# Replacements in an antibody Fv against a CBS domain-containing protein

Target, a CBS domain-containing protein from Nitrospirota: MKPHYATVGEIKKTNTLSAREETSAFDIALALLESGFHGMPIVNSKDQVVGKVSEIDLIKALMEGKDLKETTAGKVMKICPVVIDEATPLEEVAHYMMQFHLFRIPVVDEENHLVGTVTRHDVLRGWMGALGLTQEGFWG

Starting Fv: VH: EVQLQQSGGELAKPGASVKMSCKSSGYTSTGRLVHWAKQAAGAGLEWIGYINLDRGTTAYNAAFKGKATLAADKSSSTAYMAAAALTSEDSAVYYCARGDGKRIAYWGQGTTLTVSS VL: DVLMTQAPLTLPVSLGDQASISCRSSQALNQYTEVDYLEWYLQKPGQSPALLIYKASFRASGVPDRFSGSGSGTDFTLKISRVEAEDLGVYYCFQKSLDSGTFGGGTKLEIK

Backbone model:
Amino acid sequence: MKPHYATVGEIKKTNTLSAREETSAFDIALALLESGFHGMPIVNSKDQVVGKVSEIDLIKALMEGKDLKETTAGKVMKICPVVIDEATPLEEVAHYMMQFHLFRIPVVDEENHLVGTVTRHDVLRGWMGALGLTQEGFWG
Amino acid sequence: EVQLQQSGGELAKPGASVKMSCKSSGYTSTGRLVHWAKQAAGAGLEWIGYINLDRGTTAYNAAFKGKATLAADKSSSTAYMAAAALTSEDSAVYYCARGDGKRIAYWGQGTTLTVSS
Amino acid sequence: DVLMTQAPLTLPVSLGDQASISCRSSQALNQYTEVDYLEWYLQKPGQSPALLIYKASFRASGVPDRFSGSGSGTDFTLKISRVEAEDLGVYYCFQKSLDSGTFGGGTKLEIK
Repeated sequence: MKPHYATVGEIKKTNTLSAREETSAFDIALALLESGFHGMPIVNSKDQVVGKVSEIDLIKALMEGKDLKETTAGKVMKICPVVIDEATPLEEVAHYMMQFHLFRIPVVDEENHLVGTVTRHDVLRGWMGALGLTQEGFWG
Repeated sequence: EVQLQQSGGELAKPGASVKMSCKSSGYTSTGRLVHWAKQAAGAGLEWIGYINLDRGTTAYNAAFKGKATLAADKSSSTAYMAAAALTSEDSAVYYCARGDGKRIAYWGQGTTLTVSS
Repeated sequence: DVLMTQAPLTLPVSLGDQASISCRSSQALNQYTEVDYLEWYLQKPGQSPALLIYKASFRASGVPDRFSGSGSGTDFTLKISRVEAEDLGVYYCFQKSLDSGTFGGGTKLEIK
């Protein structure tokens, strides 16, 4: 329980997978299948997070008989369970991951622009580094 | 640690204008919004609005649209609030505040504005 | 417009008492997430406000464990498990959305 030395800004990845509200649900499905992630944030034209699309959201659309090429992220998306900012301490991120059963969380600025992502791997790496338990170059 | 230093108290006549400042010292990498609040004597806090020091974008409480104008000088990390057409109802302490991320963690000492007849 | 209503307006206590302050919003605060962006502040006499609680339930750095925040949606509570003299002052809740912010009317915690 010592990750207060590290924050999201120190561990986030800035090259993140996201899609626009007008992106077809088909293209989102392909991106999720290729990435192996279970969902991605949806942004508006100002890169502000407005929702997320998960694999289950797409499966529900298919079960309803929708053509994924004819529907969009905006029509199938749900609210994000949580977003975090660069000042968020890793303990708080861990709390949300446990509370909402999340593998990754979008990182936003004060105006909700998407600026990155944090995964469970990123949190674990940050936590191990804060405890001095990682050896640079040992496995990566 | 971030500290916010606000400009000194102001005396103004009805109908005049005022411009007060809020300068950040110390470093914060994550808080770009400067919020402003009003507190009249014996009253609670009222949110006026914010300005983003980097982008210059603003948001205002509807009650203060047309009364308050927010501006920023990015190079000096200074935010400004101007108010025009002053009345005695504008007499208050005005605070600026700045975030550490989305949480508003740092408050200035306040600027007292007195509008006299 | 989001309205924030605090109760009580004045809360007289003896030192060592438990205190409970409520804050209610006119609409749910969780706009784009399941997280409520609600903050609690203490303004001690003659001082600027100081952050106590953010995101409804997280204590700011240096805030004693006797302060706890709870609630979600429209109803929020700040509790002080054992009031100390340094806790006296006016408590404000504050909601922050993308384009707006609203303070509650304040609750004055004072010695009865």

The site lay mostly on two target loops. One ran from a hydrophobic stretch, Ile79 to Ile84, on to Pro89, and the other held the acidic Asp109, Glu110 and Glu111, followed by Asn112 and His113. Strand residues Val50 and Val108 and a helical face bearing Glu92, His95, Tyr96 and Phe100 completed it.

HC and LC mark the antibody's heavy and light chains, each numbered sequentially, and residues with no chain label belong to the target. All structures and binding outcomes here were computed, and none was measured. Each step was made on the best design so far and compared with it.

## Step 1: LC Y54W

Framework residue LC Tyr54, which hydrogen-bonded to Glu92, became tryptophan. Predicted affinity fell. No reliable pose emerged, but the larger ring may have been unable to reproduce the hydroxyl's bond.

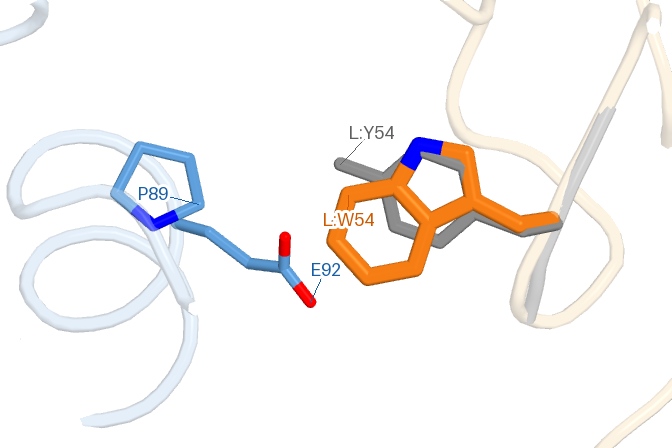
LC Y54W overlaid on the earlier pose near Pro89 and Glu92, with the old side chain gray, the new one orange and target residues blue. The close-ups each come from a single predicted structure, whose polar contacts are dashed; the text counts only contacts that most of the models share.

## Step 2: HC N52L

Leucine replaced HC Asn52, a CDR-H2 hydrogen-bond partner of Glu111. The variant was predicted to bind far more weakly and could not be placed with confidence. Leucine is similar in size but nonpolar, so losing that bond was the likely cause.

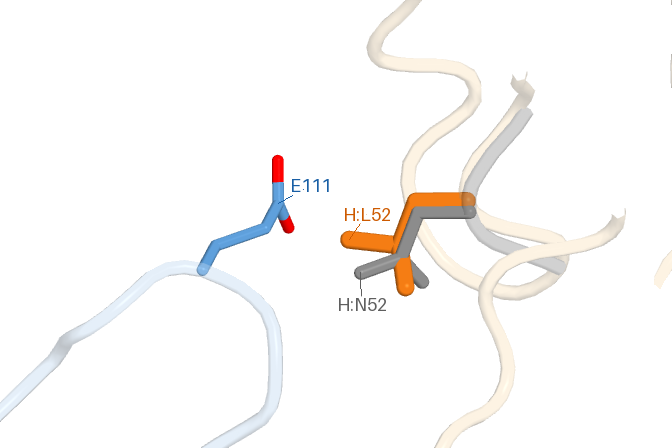
HC N52L overlaid on the earlier pose beside Glu111.

## Step 3: HC K102M and LC L98F

In CDR-H3, HC Lys102 lay against Asp85, made a backbone hydrogen bond to it and also bonded to Asn112. LC Leu98 in CDR-L3 touched Asn112. With methionine and phenylalanine in their places, predicted affinity rose, and both were kept.

HC Met102 retained the Asp85 contacts and traded Asn112 for Val108, while LC Phe98 reached Gln48 as well as Asn112. HC Arg103 and LC Lys55 gained hydrogen bonds to the backbones of Ala87 and Val83, respectively. Added nonpolar packing may have helped, though neither replacement was tested alone.

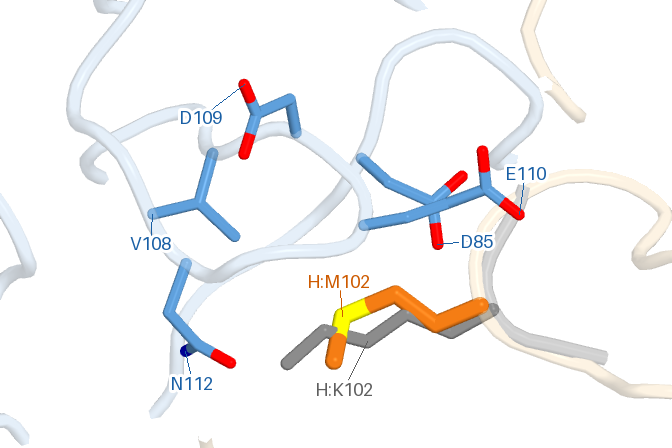
HC K102M among Asp85, Val108, Asp109, Glu110 and Asn112.

## Step 4: HC Y50W and LC Y54V

HC Tyr50 in CDR-H2 and LC Tyr54 each rested on a glutamate and hydrogen-bonded to it, Glu111 and Glu92 respectively. The tryptophan and valine variant scored far below the best design so far. Its pose was uncertain, and the loss of either hydroxyl could have contributed.

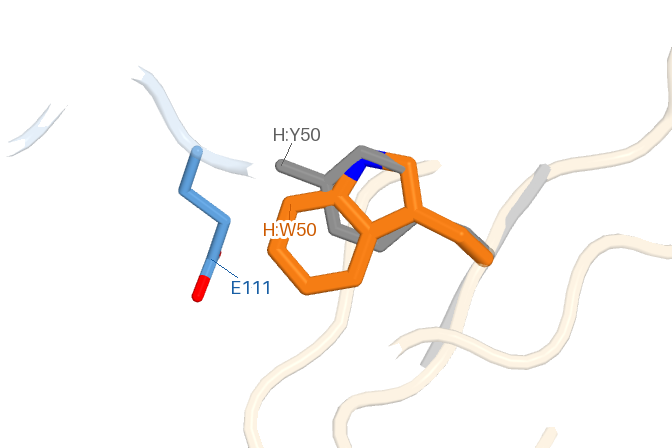
HC Y50W overlaid on the earlier pose next to Glu111.

## Step 5: HC Y50F

Phenylalanine removed only the hydroxyl through which HC Tyr50 bonded to Glu111. Predicted affinity fell sharply, leaving no dependable pose. Since the ring remained, the hydrogen bond appeared to be what mattered.

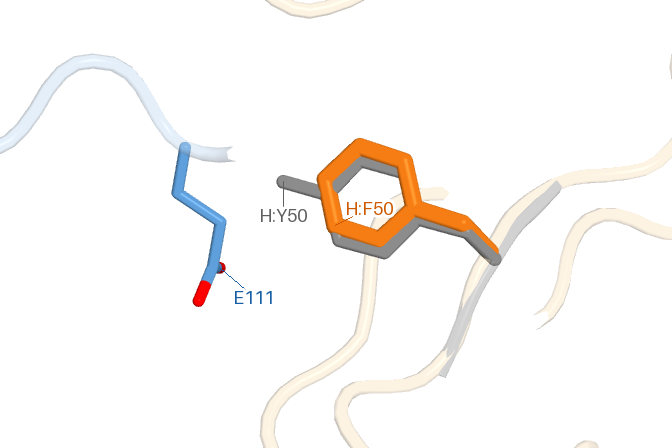
HC Y50F overlaid on the earlier pose, with Glu111.

## Step 6: HC T30S

HC Thr30 in CDR-H1, which sat against Glu86 and Ala87, was trimmed to serine. This design was predicted to bind more tightly and was carried forward. The serine made no lasting target contact, while HC Arg55 regained a salt bridge to Asp109 seen in the starting design. The local contacts did not explain the gain.

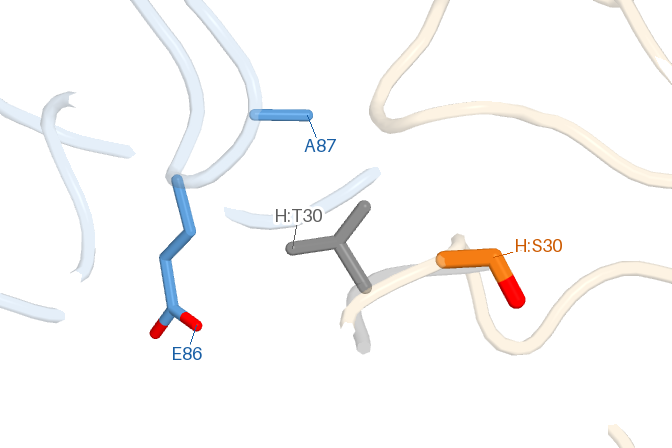
HC T30S beside Glu86 and Ala87.

## Step 7: HC N52M and LC Y54V

Methionine replaced HC Asn52, bonded to Glu111, and valine replaced LC Tyr54, bonded to Glu92. The pair underperformed badly in silico and gave no trustworthy pose. As in earlier steps, taking hydrogen-bond donors away from the glutamates seemed costly.

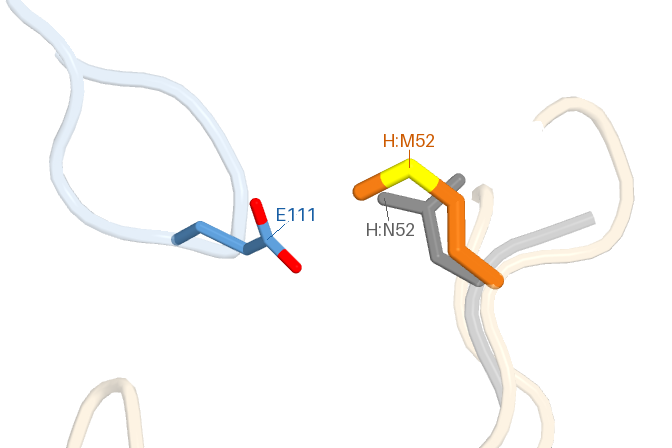
HC N52M near Glu111.

## Step 8: HC R55Q and HC T57D

In CDR-H2, HC Arg55 formed the salt bridge with Asp109, and HC Thr57 hydrogen-bonded to Glu111. With glutamine and aspartate there, the Fv was predicted to bind worse.

The glutamine found no stable partner, and the aspartate put a negative charge close to Glu111. A poorer charge match with the acidic loop probably outweighed the backbone bonds that CDR-L1 gained to Cys80 and Pro81.

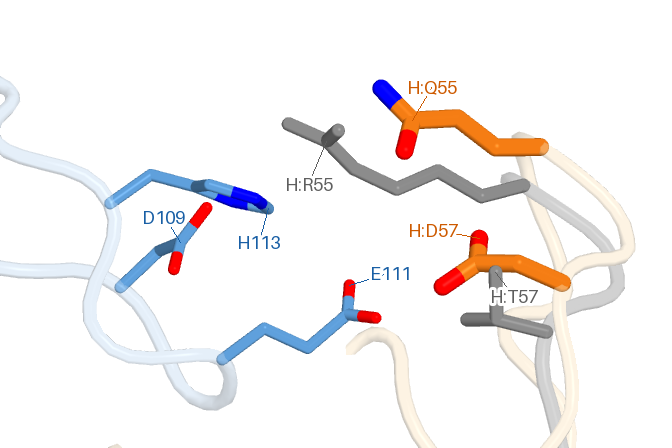
HC R55Q and HC T57D with Asp109, Glu111 and His113.

## Step 9: HC M102S

Serine replaced HC Met102, which contacted Asp85 and Glu110 and made a backbone bond to Asp85. Predicted affinity dropped steeply, and the pose was unresolved. Serine could offer the same backbone bond, so the long side chain's packing was probably what was missed.

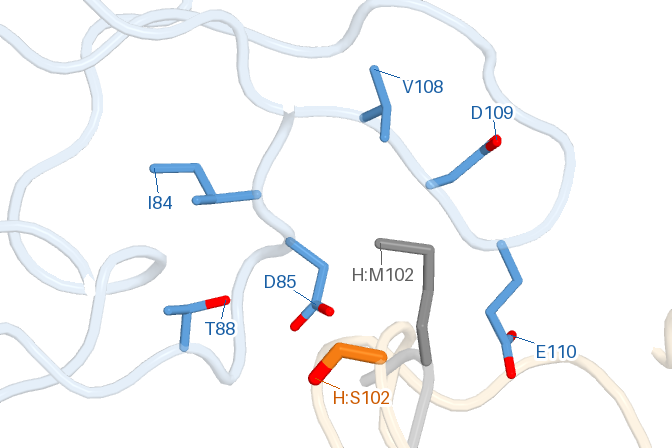
HC M102S overlaid on the earlier pose among Ile84, Asp85, Val108 and Glu110.

## Step 10: HC G31E, LC Y54T and LC F98P

HC Gly31 grazed Glu110, LC Tyr54 bonded to Glu92, and LC Phe98 lay over Glu111 and Asn112. Changed to glutamate, threonine and proline, they gave a variant predicted to bind far worse. Without a reliable pose, charge repulsion, a lost hydrogen bond and a distorted CDR-L3 all remained possible causes.

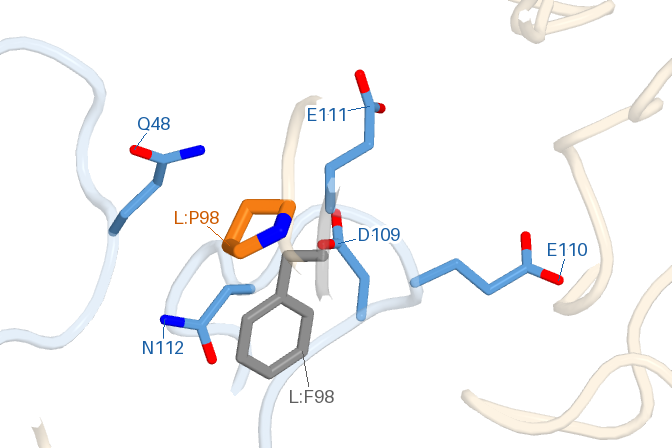
LC F98P with Gln48 and the stretch from Asp109 to Asn112.

## Step 11: HC G31Y and LC Y32H

Tyrosine replaced HC Gly31, at the edge of Glu110, and histidine replaced LC Tyr32 in CDR-L1, which then only brushed Ile79 and Cys80. The result scored far below the best design so far and could not be confidently positioned. Such light contacts explained little, although HC position 31 may have lacked room for a large side chain.

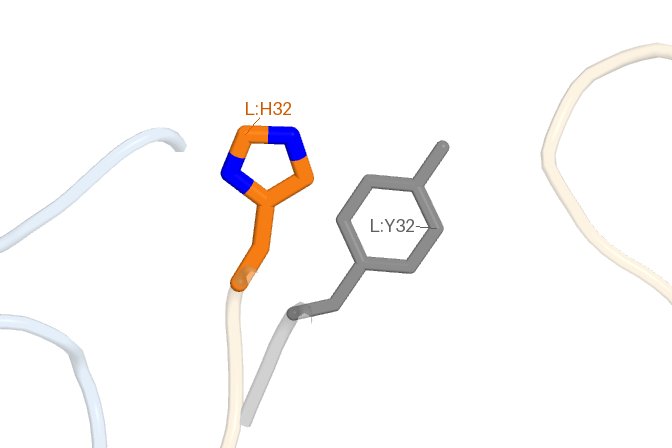
LC Y32H, with no target residue near enough to be drawn.

## Step 12: HC R32G and LC Y54T

HC Arg32 in CDR-H1, which made a backbone bond to Glu110, became glycine, and LC Tyr54 on Glu92 became threonine. The variant was predicted to bind more weakly.

The glycine hardly reached Glu110, and the threonine had no consistent contact. LC Val35 newly touched Tyr96 and LC Tyr37 bonded to the Val83 backbone, apparently without making up for those losses.

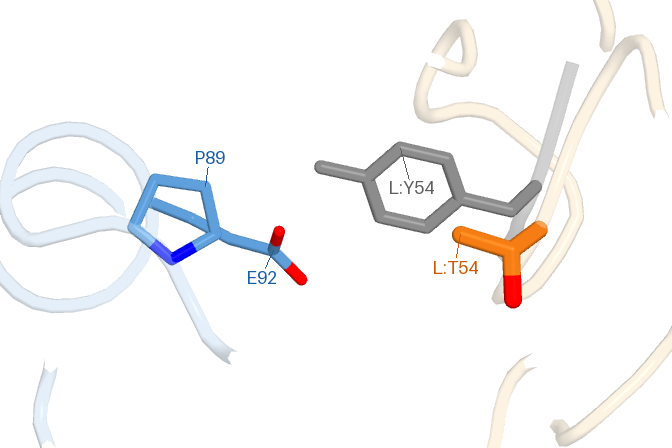
LC Y54T near Pro89 and Glu92.

## Step 13: LC T33I and LC E34M

In CDR-L1, LC Thr33 touched Val82, while LC Glu34 lay against Pro81 and Phe100 and shared a backbone bond with Pro81. The isoleucine and methionine variant outperformed the best design so far in silico and took its place.

LC Ile33 covered Val82 and Val83, and LC Met34 met Ile79, Pro81 and Phe100. Backbone bonds joined LC Tyr32 and LC Met34 to Cys80, and LC Val35 to Pro81. Nonpolar side chains plausibly suited this hydrophobic stretch better, though their separate effects were unknown.

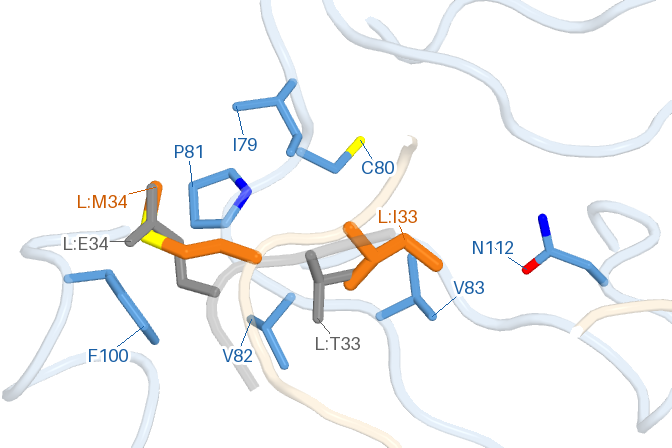
LC T33I and LC E34M along Ile79 to Val83, with Phe100 and Asn112.

## Step 14: LC Y32N

LC Tyr32, now resting on Val50 and backbone-bonded to Cys80, became asparagine. Predicted affinity was essentially unchanged, and the replacement was not kept.

The backbone bond survived without the Val50 contact, suggesting that the ring was dispensable. LC Phe98 shifted from Gln48 to Val108, Glu110 and Glu111, and LC Lys55 lost its bond to Val83.

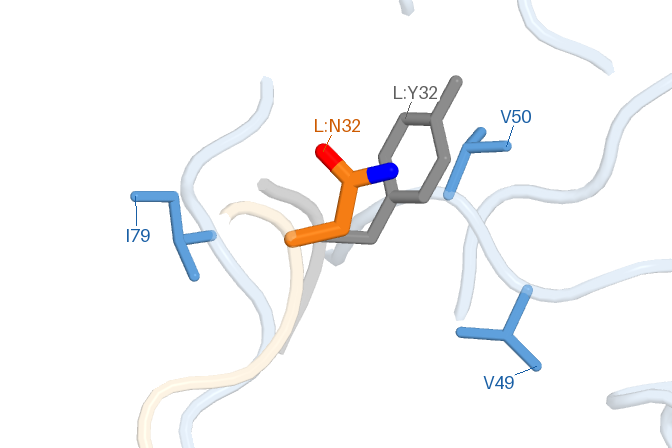
LC Y32N near Val49, Val50 and Ile79.

## Step 15: HC D54E, LC Y32N and LC Y37F

Asparagine again replaced LC Tyr32 at Val50 and Cys80. HC Asp54 in CDR-H2, which had no regular partner, became glutamate, and LC Tyr37 in CDR-L1, which leaned on Val83, became phenylalanine. The design was predicted to bind better, and all three were retained.

LC Asn32 held both contacts, HC Glu54 stayed unengaged, and LC Phe37 only skimmed Val83. HC Met102 gained packing with Ile84 and Val108. HC Arg55 settled against His113 but lost a salt bridge to Glu111, and LC Phe98 left Gln48. Since LC Y32N alone was neutral, the gain probably needed at least one of the other replacements, perhaps acting indirectly.

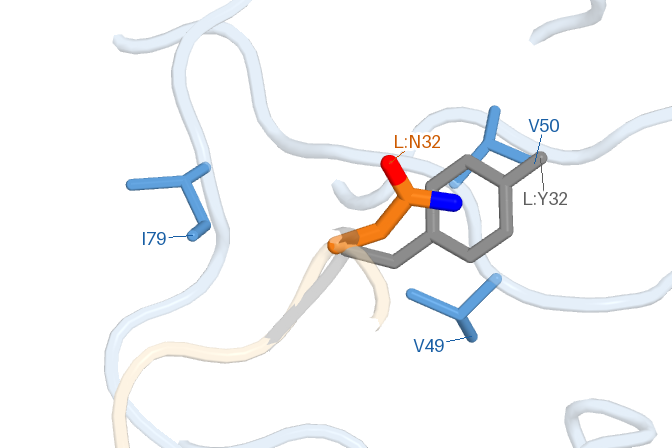
LC Y32N with Val49, Val50 and Ile79.

## Step 16: LC N32F, LC I33T and LC F98L

LC Asn32 contacted Val50 and Cys80, LC Ile33 covered Val82 and Val83, and LC Phe98 spanned Val108 and Glu110 to Asn112. With phenylalanine, threonine and leucine in that order, predicted affinity fell a long way.

The first two positions kept their partners, but LC Leu98 touched only Gln48 and Asn112. HC Arg55 lost its packing with His113 and HC Met102 with Ile84, while LC Phe37 closed on Val83. Thinner packing around the acidic loop was one possible cause, but no single replacement could be blamed.

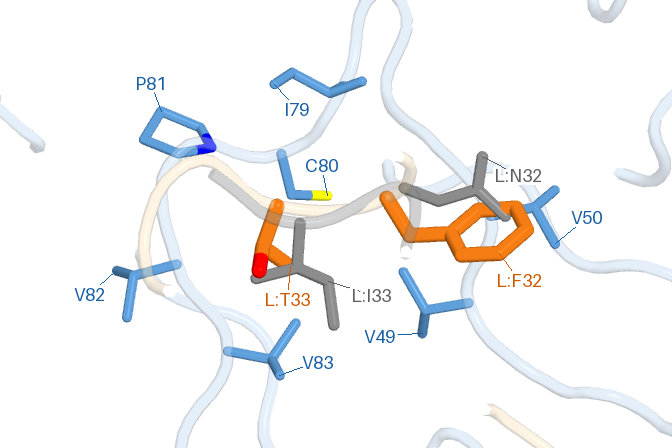
LC N32F and LC I33T beside Val49, Val50 and Ile79 to Val83.

## Step 17: HC L33R and LC Y54K

HC Leu33 in CDR-H1 lay against Glu110 and Glu111, with a backbone bond to Glu110, and LC Tyr54 bonded to Glu92. They became arginine and lysine. The variant was predicted to bind much more weakly and had no convincing pose. Positive charge near the glutamates apparently could not stand in for fit.

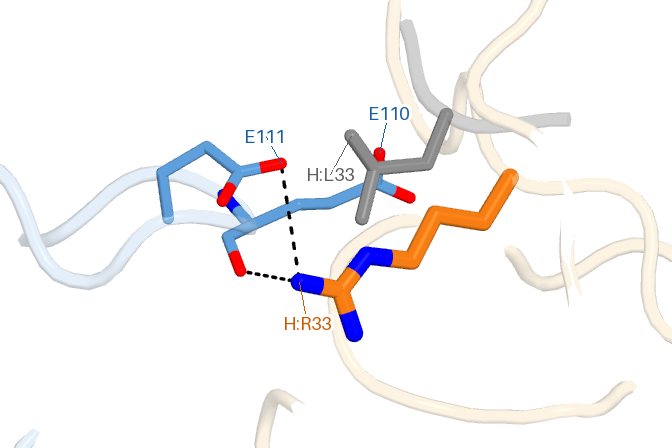
HC L33R beside Glu110 and Glu111.

## The final design

The best design overall came from step 15 and was predicted to bind far better than the start, with a confidently modelled interface. It carried HC T30S, D54E and K102M, and LC Y32N, T33I, E34M, Y37F and L98F.

Final Fv: VH: EVQLQQSGGELAKPGASVKMSCKSSGYTSSGRLVHWAKQAAGAGLEWIGYINLERGTTAYNAAFKGKATLAADKSSSTAYMAAAALTSEDSAVYYCARGDGMRIAYWGQGTTLTVSS VL: DVLMTQAPLTLPVSLGDQASISCRSSQALNQNIMVDFLEWYLQKPGQSPALLIYKASFRASGVPDRFSGSGSGTDFTLKISRVEAEDLGVYYCFQKSFDSGTFGGGTKLEIK

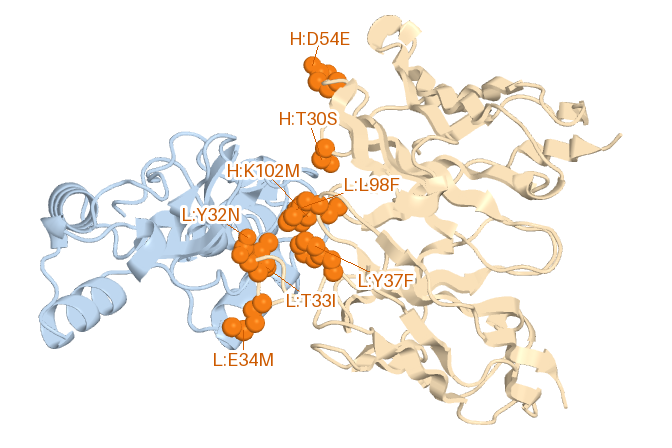
The final complex, with the target pale blue, the Fv pale orange and side chains that differ from the start as orange spheres.

## What the predictions favored

At the acidic loop, the predictions favored well-placed hydrogen-bond donors: HC Tyr50, HC Asn52 and HC Thr57 around Glu111, and a positive HC Arg55 at Asp109. HC Arg32 and HC Leu33 held Glu110 through backbone bonds. On the helix, Glu92 paired with LC Tyr54 and LC Lys55, with LC Phe58 packed alongside, and every variant lacking that tyrosine scored lower.

Elsewhere they favored sizeable nonpolar side chains, with HC Met102 and LC Phe98 near Val108, and LC Ile33, LC Met34 and LC Val35 over Pro81 to Val83 and Phe100. CDR-L1 also paired its backbone with Cys80 and Pro81, which required no ring at LC position 32.

The changes to avoid were removing donors from Glu111 or Glu92 and shrinking HC Met102. Combined replacements also argued, less firmly, against an acid at HC position 57, a large residue at HC position 31, arginine at HC position 33 and losing the ring of LC Phe98.